The target is a BLUF domain-containing protein from Stenotrophomonas, and the sequence used may be a single domain of it. The binder is a 64-residue helical minibinder.

Target sequence: MPLCAIAYRSDAADGISVDRLNALVRDASHHNRLAGVTGVLLFDGSRFLQYIEGPEDGIDFVYARLLNATSHLNVAELARGHGGIRRFPYWSMHWIPVEQHKLHAVAVADWTLMEKHRSEAAVVVPAVAQLCELVQPHVQALTGGP

Starting binder: SITVKELWRIFREFVRKNGLDAEEVFVRLSADADSALERFYRFAKEYRRNGGKAEAFEYLLRRR

Co-folded model of the target and the binder:
């Protein structure tokens, strides 16, 4: 079953409560797990950037739920790709607070190679590499591995 | 109920006021994906109750 990945950005709904967002993140994590989807959700105080990986039907299911969610506005797909290995197998959905300039830098990075076939390990997607670098401290904070 | 925008404002004030590294604090507060937002919420409540003193929050932020 081929691995699919999608990256997208969006705006947080104005006035959303912490209790409401927490409930939506837990619901998303639950459905991601059922769909075989793993990934990360960056948040800078006003904008989201999400990168998720999984089987194509799982990705399609999860993305459709997002497009109908009231917590995200102005959803814009940054890239979609197939092949490769999971970058963030650790979490069904990991919410990662980041500074605004760092989320922006990932959002405007070069995603274009993500749409190419990635069967070879030497292919580097600059935006994905930048995202991995940003997420790496959170991976290391998973005491006792992962 | 506190909004996500207000939570973020409180967090940035805490980091600035106490001379902390924002990314280091982010990692400590979000280490448990299932409870990361709840940790930030508890932090915001205690920050306002205790007048923003760093000692009140060390077991949540620096001790992991």

The site on the target spans a loop and helix from Gly15 to Arg26, a turn at Phe43 to Gly45, a largely extended stretch from His94 to Glu99, and helical residues including Lys102, Pro137 and His138. All structures and outcomes here are computed predictions, and no binding has been measured.

The starting binder meets the target's Val18 and Phe43 with its N-terminus and first helix. Its second helix runs past the target's Pro97 and His138, and its third lies against Trp95. Each trial mutates the running best, which is initially this design.

Trial 1 puts F40E in the binder's third helix, and the result is likely a far poorer binder. Phe40 rests on the target's Trp95 and Pro97, whereas the glutamate variant cannot be placed reliably on the target. Burying a carboxylate against these rings would plausibly cost its hydration and offer no charged partner in return.

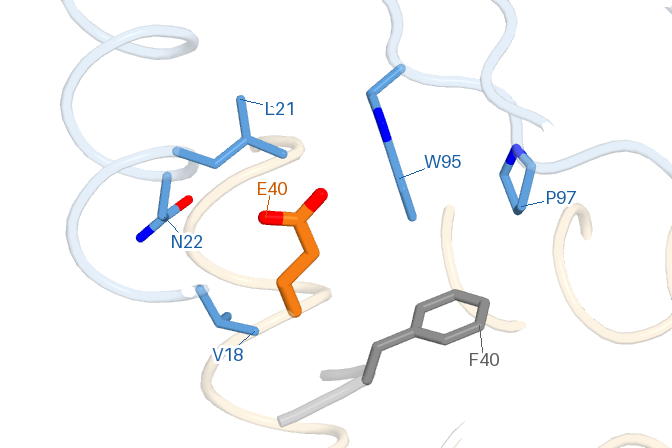
F40E is laid onto the earlier design's pose near the target's Trp95 and Pro97, with the old side chain gray, the new one orange and target residues blue. These views use one predicted model apiece and draw its polar contacts as dashes; the text counts only contacts that most of the models share.

Trial 2 is A33P, and its predicted effect on binding is favorable. In the loop between the binder's second and third helices, Ala33 touches only the target's His94, while proline also reaches Trp91 and Leu142. Its ring adds nonpolar surface and may stiffen the loop. Pro33 is carried forward.

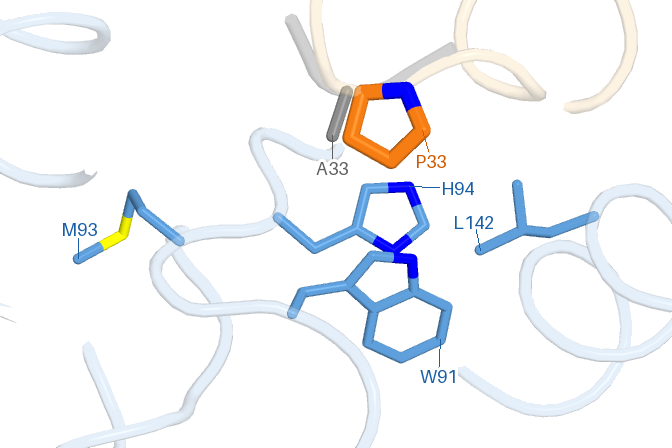
A33P is shown with the target's Trp91, Met93, His94 and Leu142.

Trial 3 combines F26L, D34E, A36S and L61R, and the model suggests a better binder. Leu26 keeps phenylalanine's contacts with the target's Pro97, Val98 and Glu99. Where Ala36 leans on the target's Trp95, serine hydrogen-bonds to that residue's backbone. Binder positions 34 and 61 have no consistent target contact before or after. Elsewhere, the binder's Glu38 gains a hydrogen bond to Asn22, and Pro33 draws away from Trp91 and His94. The credit cannot be divided here, and all four mutations join the running best.

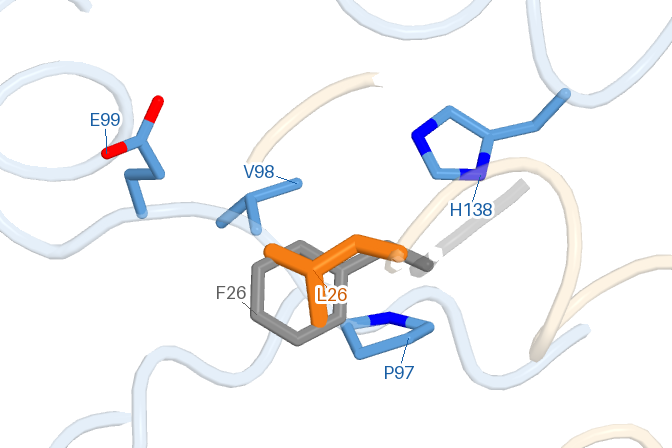
F26L is shown with the target's Pro97, Val98, Glu99 and His138.

In trial 4, after K5N, predicted binding deteriorates. Lys5 in the binder's first helix has no lasting target contact, and asparagine only grazes the target's Gly45. The contacts explain little, though asparagine's low helix propensity may contribute. Lys5 stays.

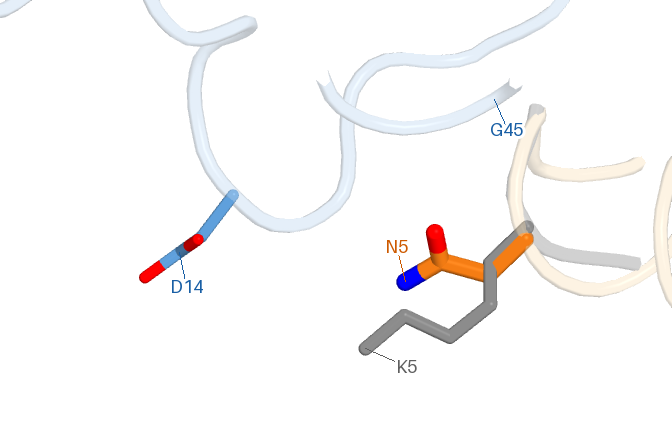
K5N is shown with the target's Asp14 and Gly45.

Trial 5 brings I2V, S35N and L37I, which confer diminished predicted binding relative to the running best. Val2 preserves the backbone hydrogen bond and packing with the target's Val18. Asn35 replaces a nearly uninvolved serine and hydrogen-bonds to the target's Ser29, His94 and nearby backbone. Ile37, however, lacks leucine's contact with Val18, and the binder's Glu38 loses its bond to Asn22. The added hydrogen bonds do not guarantee a gain, and the set is dropped.

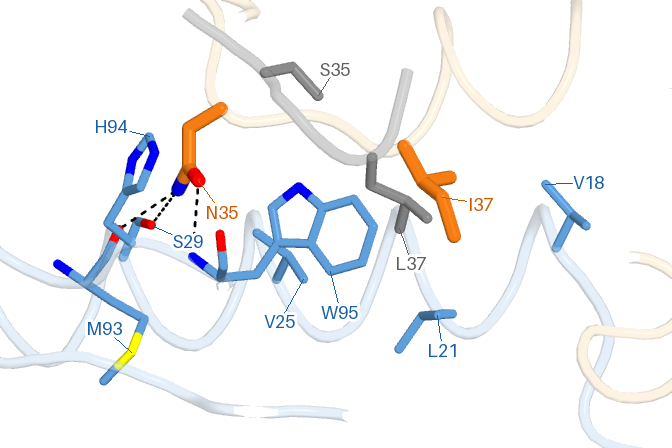
L37I and S35N are shown with the target's Val18, Leu21, Ser29, His94 and Trp95.

With L26W, D32N, S36N and L37Q in trial 6, the binder is expected to grip the target far worse. No dependable pose emerges. Tryptophan may crowd Leu26's place beside the target's Pro97, and glutamine puts a polar amide where Leu37 meets Val18, Leu21 and Trp95. Asn36 also removes the serine hydroxyl, while Asp32 has little contact to lose. None can be blamed alone, and none is kept.

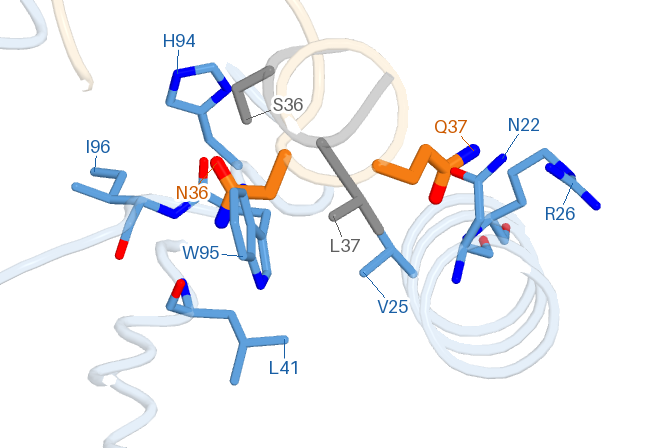
L37Q and S36N are laid onto the earlier design's pose near the target's Asn22, Val25, His94 and Trp95.

Trial 7 places W8F, V15I, A31G and L37F in the binder, likely making it poorer than the running best. Phe8 still lies against the target's Phe43, Asp44, Gly45 and Pro97, but has no indole NH to bond with the Asp44 backbone. Phe37 retains only Trp95 among leucine's partners, Gly31 gives up most of alanine's contact with Ala141, and binder position 15 remains outside the interface. Any of these losses could matter, and the set is discarded.

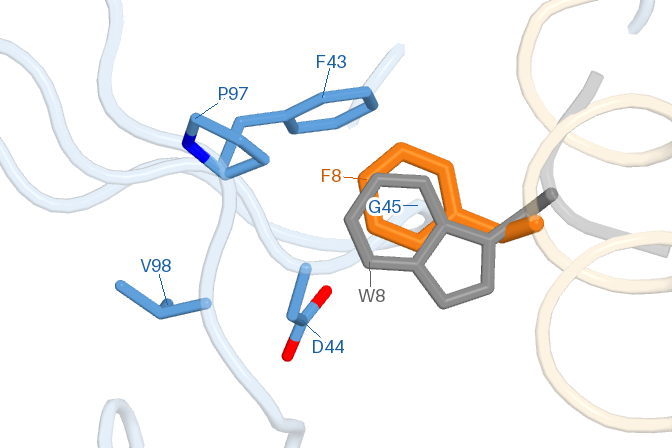
W8F is shown with the target's Phe43, Asp44, Gly45 and Pro97.

Trial 8 is S1T, T3N, L26M and S36F, with a strongly unfavorable predicted effect. Beforehand, the binder's Ser1 hydrogen-bonds to the target's Asp19, Thr3 skims the Gly15 loop and Leu26 sits against Pro97. The variant has no trustworthy pose. A phenyl ring in Ser36's place beside the target's Trp95 backbone is a plausible source of crowding, but is not tested alone. The running best stands.

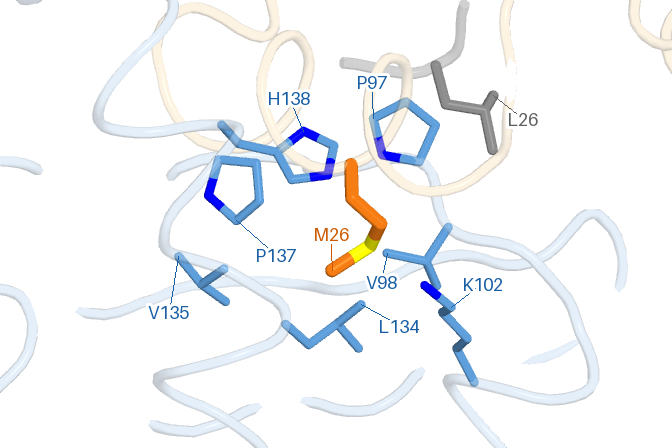
L26M is laid onto the earlier design's pose near the target's Pro97, Val98, Lys102 and His138.

Trial 9, F40I, probably gives a much worse binder. Isoleucine still touches the target's Trp95 and Pro97, while the binder's Glu38 loses its hydrogen bond to Asn22 and Glu23 no longer lies against Lys102. Being nonpolar seems insufficient here, perhaps because a short, branched side chain cannot replace a broad, flat ring. Phe40 stays.

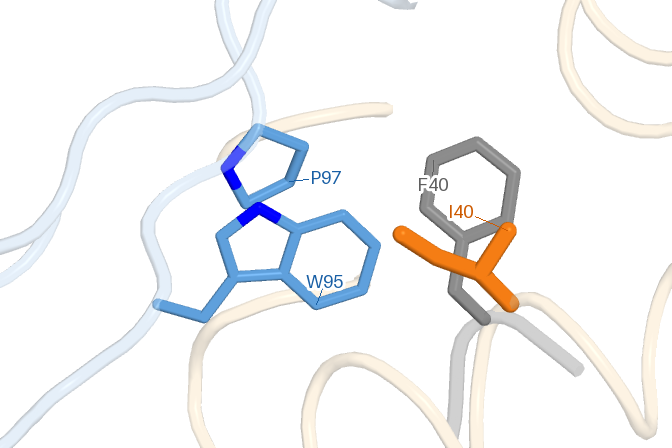
F40I is shown with the target's Trp95 and Pro97.

After I2M, L7M and Y41H in trial 10, predicted binding improves. Met2 keeps its backbone hydrogen bond to the target's Val18 but gives up isoleucine's packing there, and His41 touches Val18 as tyrosine does. Met7 extends leucine's reach from Val18 to Trp95, and the binder's Ser36 now rests on Trp95 too. Fuller coverage of that tryptophan is a reasonable explanation, though no mutation is isolated. All three enter the running best.

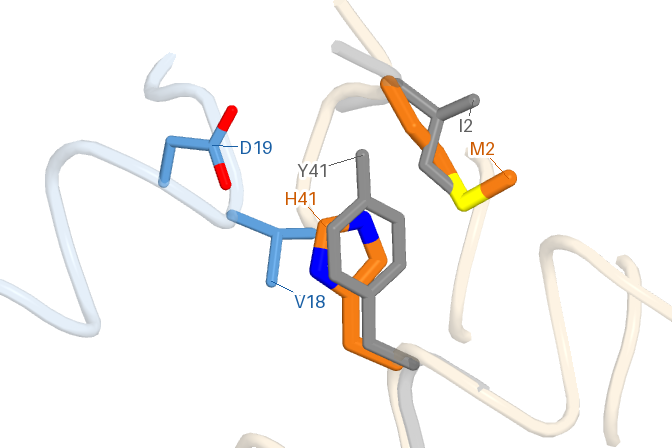
I2M and Y41H are shown with the target's Val18 and Asp19.

Judged against the running best, R12F in trial 11 confers greatly diminished predicted binding. Both side chains, on the binder's first helix, only brush the target's Glu99, so direct contacts hardly account for this. Arginine may offer longer-range attraction to that acidic residue or support the binder's fold. The binder's Leu26 also loses touch with Glu99. Arg12 stays.

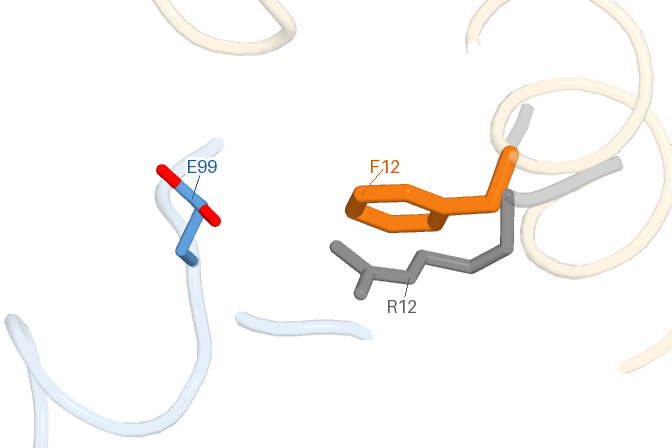
R12F is shown with the target's Glu99.

With A22S, V25A, S36A and Y59F in trial 12, the binder's modelled grip is worse. Ser22 trades alanine's packing against the target's Glu99 for a hydrogen bond, while Ala36 stays against Trp95 but loses the bond to its backbone. Binder positions 25 and 59 make no regular target contact, so they could act through the fold. The cause is unresolved, and the set is dropped.

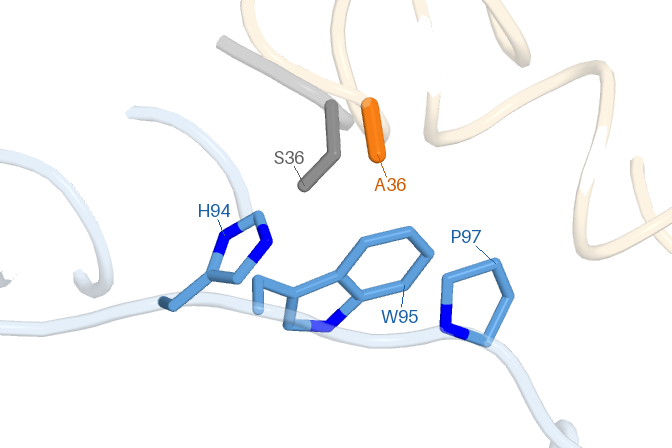
S36A is shown with the target's His94, Trp95 and Pro97.

Trial 13 introduces V4A, W8Y, S36A and E58D, and the binder is likely on par with the running best. Ala4 keeps the backbone hydrogen bond to the target's Ile16, but of valine's packing partners only Phe43 remains. Tyr8 bonds to the backbone of Phe43 and Val98 instead of Asp44, and leaves Pro97. Ala36 again lacks serine's bond, and binder position 58 stays clear of the target. Either these losses are tolerable or tyrosine's new bonds offset them. The running best is unchanged.

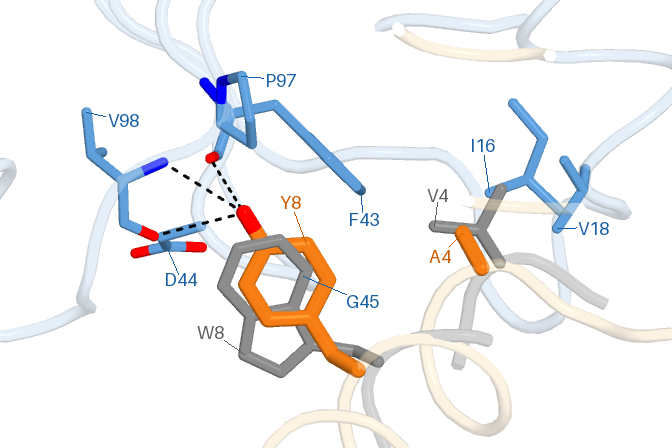
W8Y and V4A are shown with the target's Ile16, Phe43, Asp44 and Val98.

Trial 14 is M2F, V4A, L26A and P33Y, predicted to be very unfavorable for binding. Phe2 adds packing against the target's Val18, and Tyr33 keeps proline's contact with Leu142. Ala4 is reduced as before, and Ala26 reaches only Pro97, abandoning Val98 and Glu99. Since V4A also occurs in a neutral variant, the gap at binder position 26 or a looser loop without Pro33 is more suspect. Nothing is carried forward.

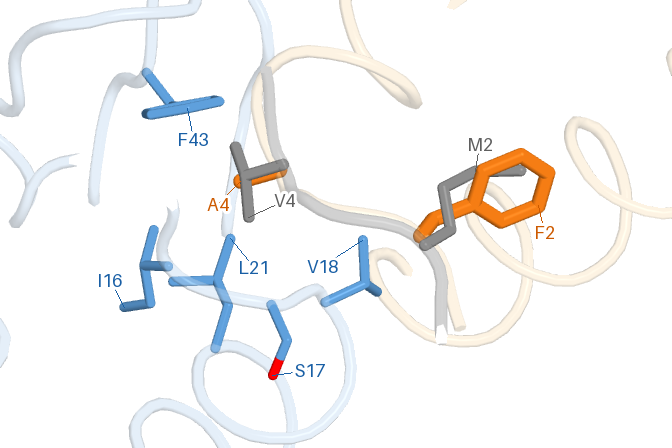
V4A and M2F are shown with the target's Ile16, Val18, Leu21 and Phe43.

Trial 15, with E23D, L37I and F40L, probably yields a far worse binder. Asp23 preserves glutamate's salt bridge to the target's Lys102. Ile37 shifts from Val18 and Leu21 toward Val25, and Leu40 holds neither Trp95 nor Pro97. Weakened nonpolar packing along the binder's third helix is the likeliest cause, in line with earlier trials at both positions. The set is rejected.

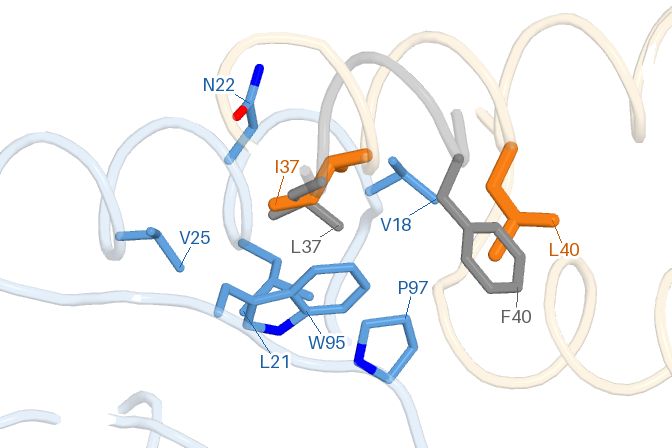
L37I and F40L are shown with the target's Val18, Leu21, Val25, Trp95 and Pro97.

In trial 16, after L26R, predicted binding deteriorates sharply. Arginine retains leucine's contacts and adds a salt bridge to the target's Glu99. However, the binder's Ala22, Glu23 and Ser30 lose packing against Glu99, Lys102 and Pro97, respectively. The long, charged side chain may unseat the second helix, costing more than the ion pair returns. Leu26 stays.

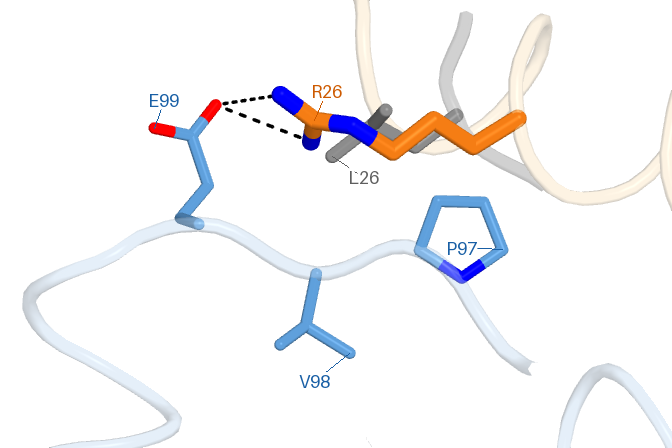
L26R is shown with the target's Pro97, Val98 and Glu99.

Trial 17, L26F, restores the starting residue and confers diminished predicted binding against the running best. Phenylalanine meets the target's Pro97 and Val98 but now misses Glu99, and the binder's Ser30 and Ser36 lose packing against Pro97 and Trp95. This isolated comparison favors leucine, perhaps because it lets neighboring residues settle closer, and suggests that F26L contributes to the gain in trial 3. Leu26 is retained.

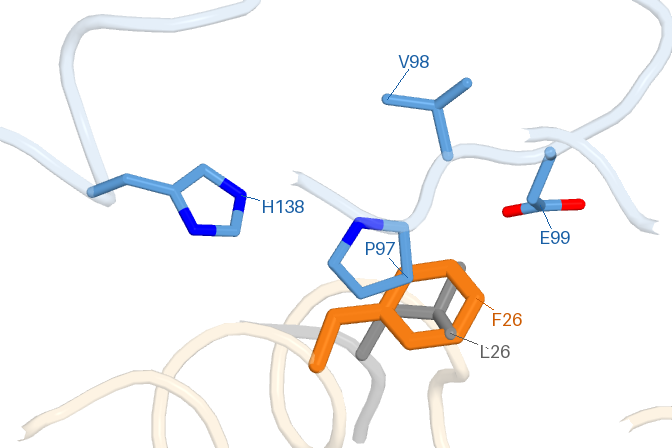
L26F is shown with the target's Pro97, Val98, Glu99 and His138.

With R12L, A22R, E23L and F40L in trial 18, the binder is predicted to grip far worse. Arg22 adds a salt bridge to the target's Glu99, but Leu23 exchanges the Lys102 salt bridge for contact with Pro137. Leu12 removes the arginine near Glu99, and Leu40 touches Trp95 without reaching Pro97. Replacing binder residue 12 or 40 is already costly in single mutations, so either may contribute. The set is dropped.

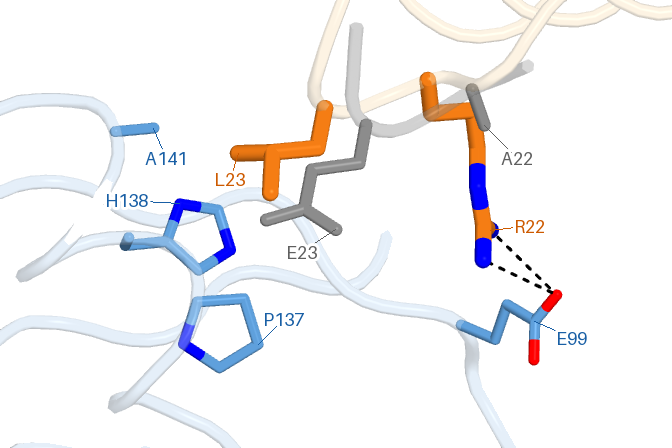
E23L and A22R are shown with the target's Glu99, Pro137, His138 and Ala141, the old binder laid onto the new pose.

The overall best is the design from trial 10, carrying I2M, L7M, F26L, A33P, D34E, A36S, Y41H and L61R. It is predicted to bind far better than the starting design, with a confidently modelled interface.

Final binder: SMTVKEMWRIFREFVRKNGLDAEEVLVRLSADPESSLERFHRFAKEYRRNGGKAEAFEYLRRRR

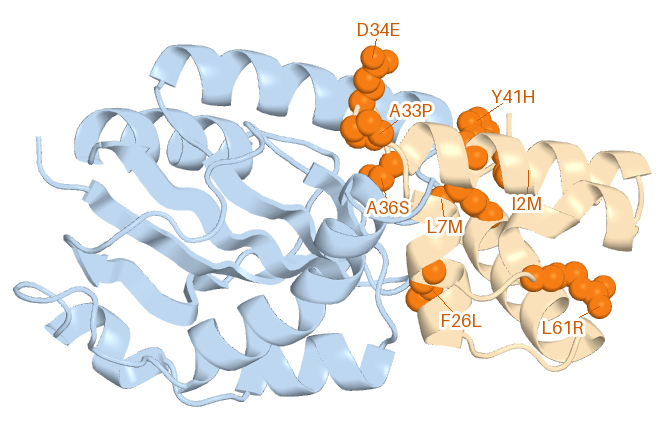
The final complex shows the target in pale blue and the binder in pale orange, with side chains that differ from the start as orange spheres.

For this target, the predictions favor well-shaped nonpolar coverage of Trp95, Pro97 and the Val18 and Leu21 patch. In the binder, the clearest preferences are an aromatic Phe40, a medium-sized aliphatic Leu26, Pro33 in the loop and Arg12 near the target's Glu99. Leu37 and a flexible Met7 bridge the target's Val18 and Trp95, although both are tested only in combinations. Binder position 8 appears to suit an aromatic hydrogen-bond donor, tryptophan or possibly tyrosine, and position 36 a small residue.

Around this core, the best design keeps backbone hydrogen bonds from binder positions 2 and 4 to the target's Val18 and Ile16, and packs Val27 against Pro137 and His138. The binder's Ser30 hydrogen-bonds to His138, and its Glu23 and Glu38 pair with the target's Lys102 and Arg26. The predictions disfavor charged or aliphatic replacements for the binder's Phe40, bulk or positive charge at position 26, asparagine at position 5, and new polar contacts gained at the expense of packing.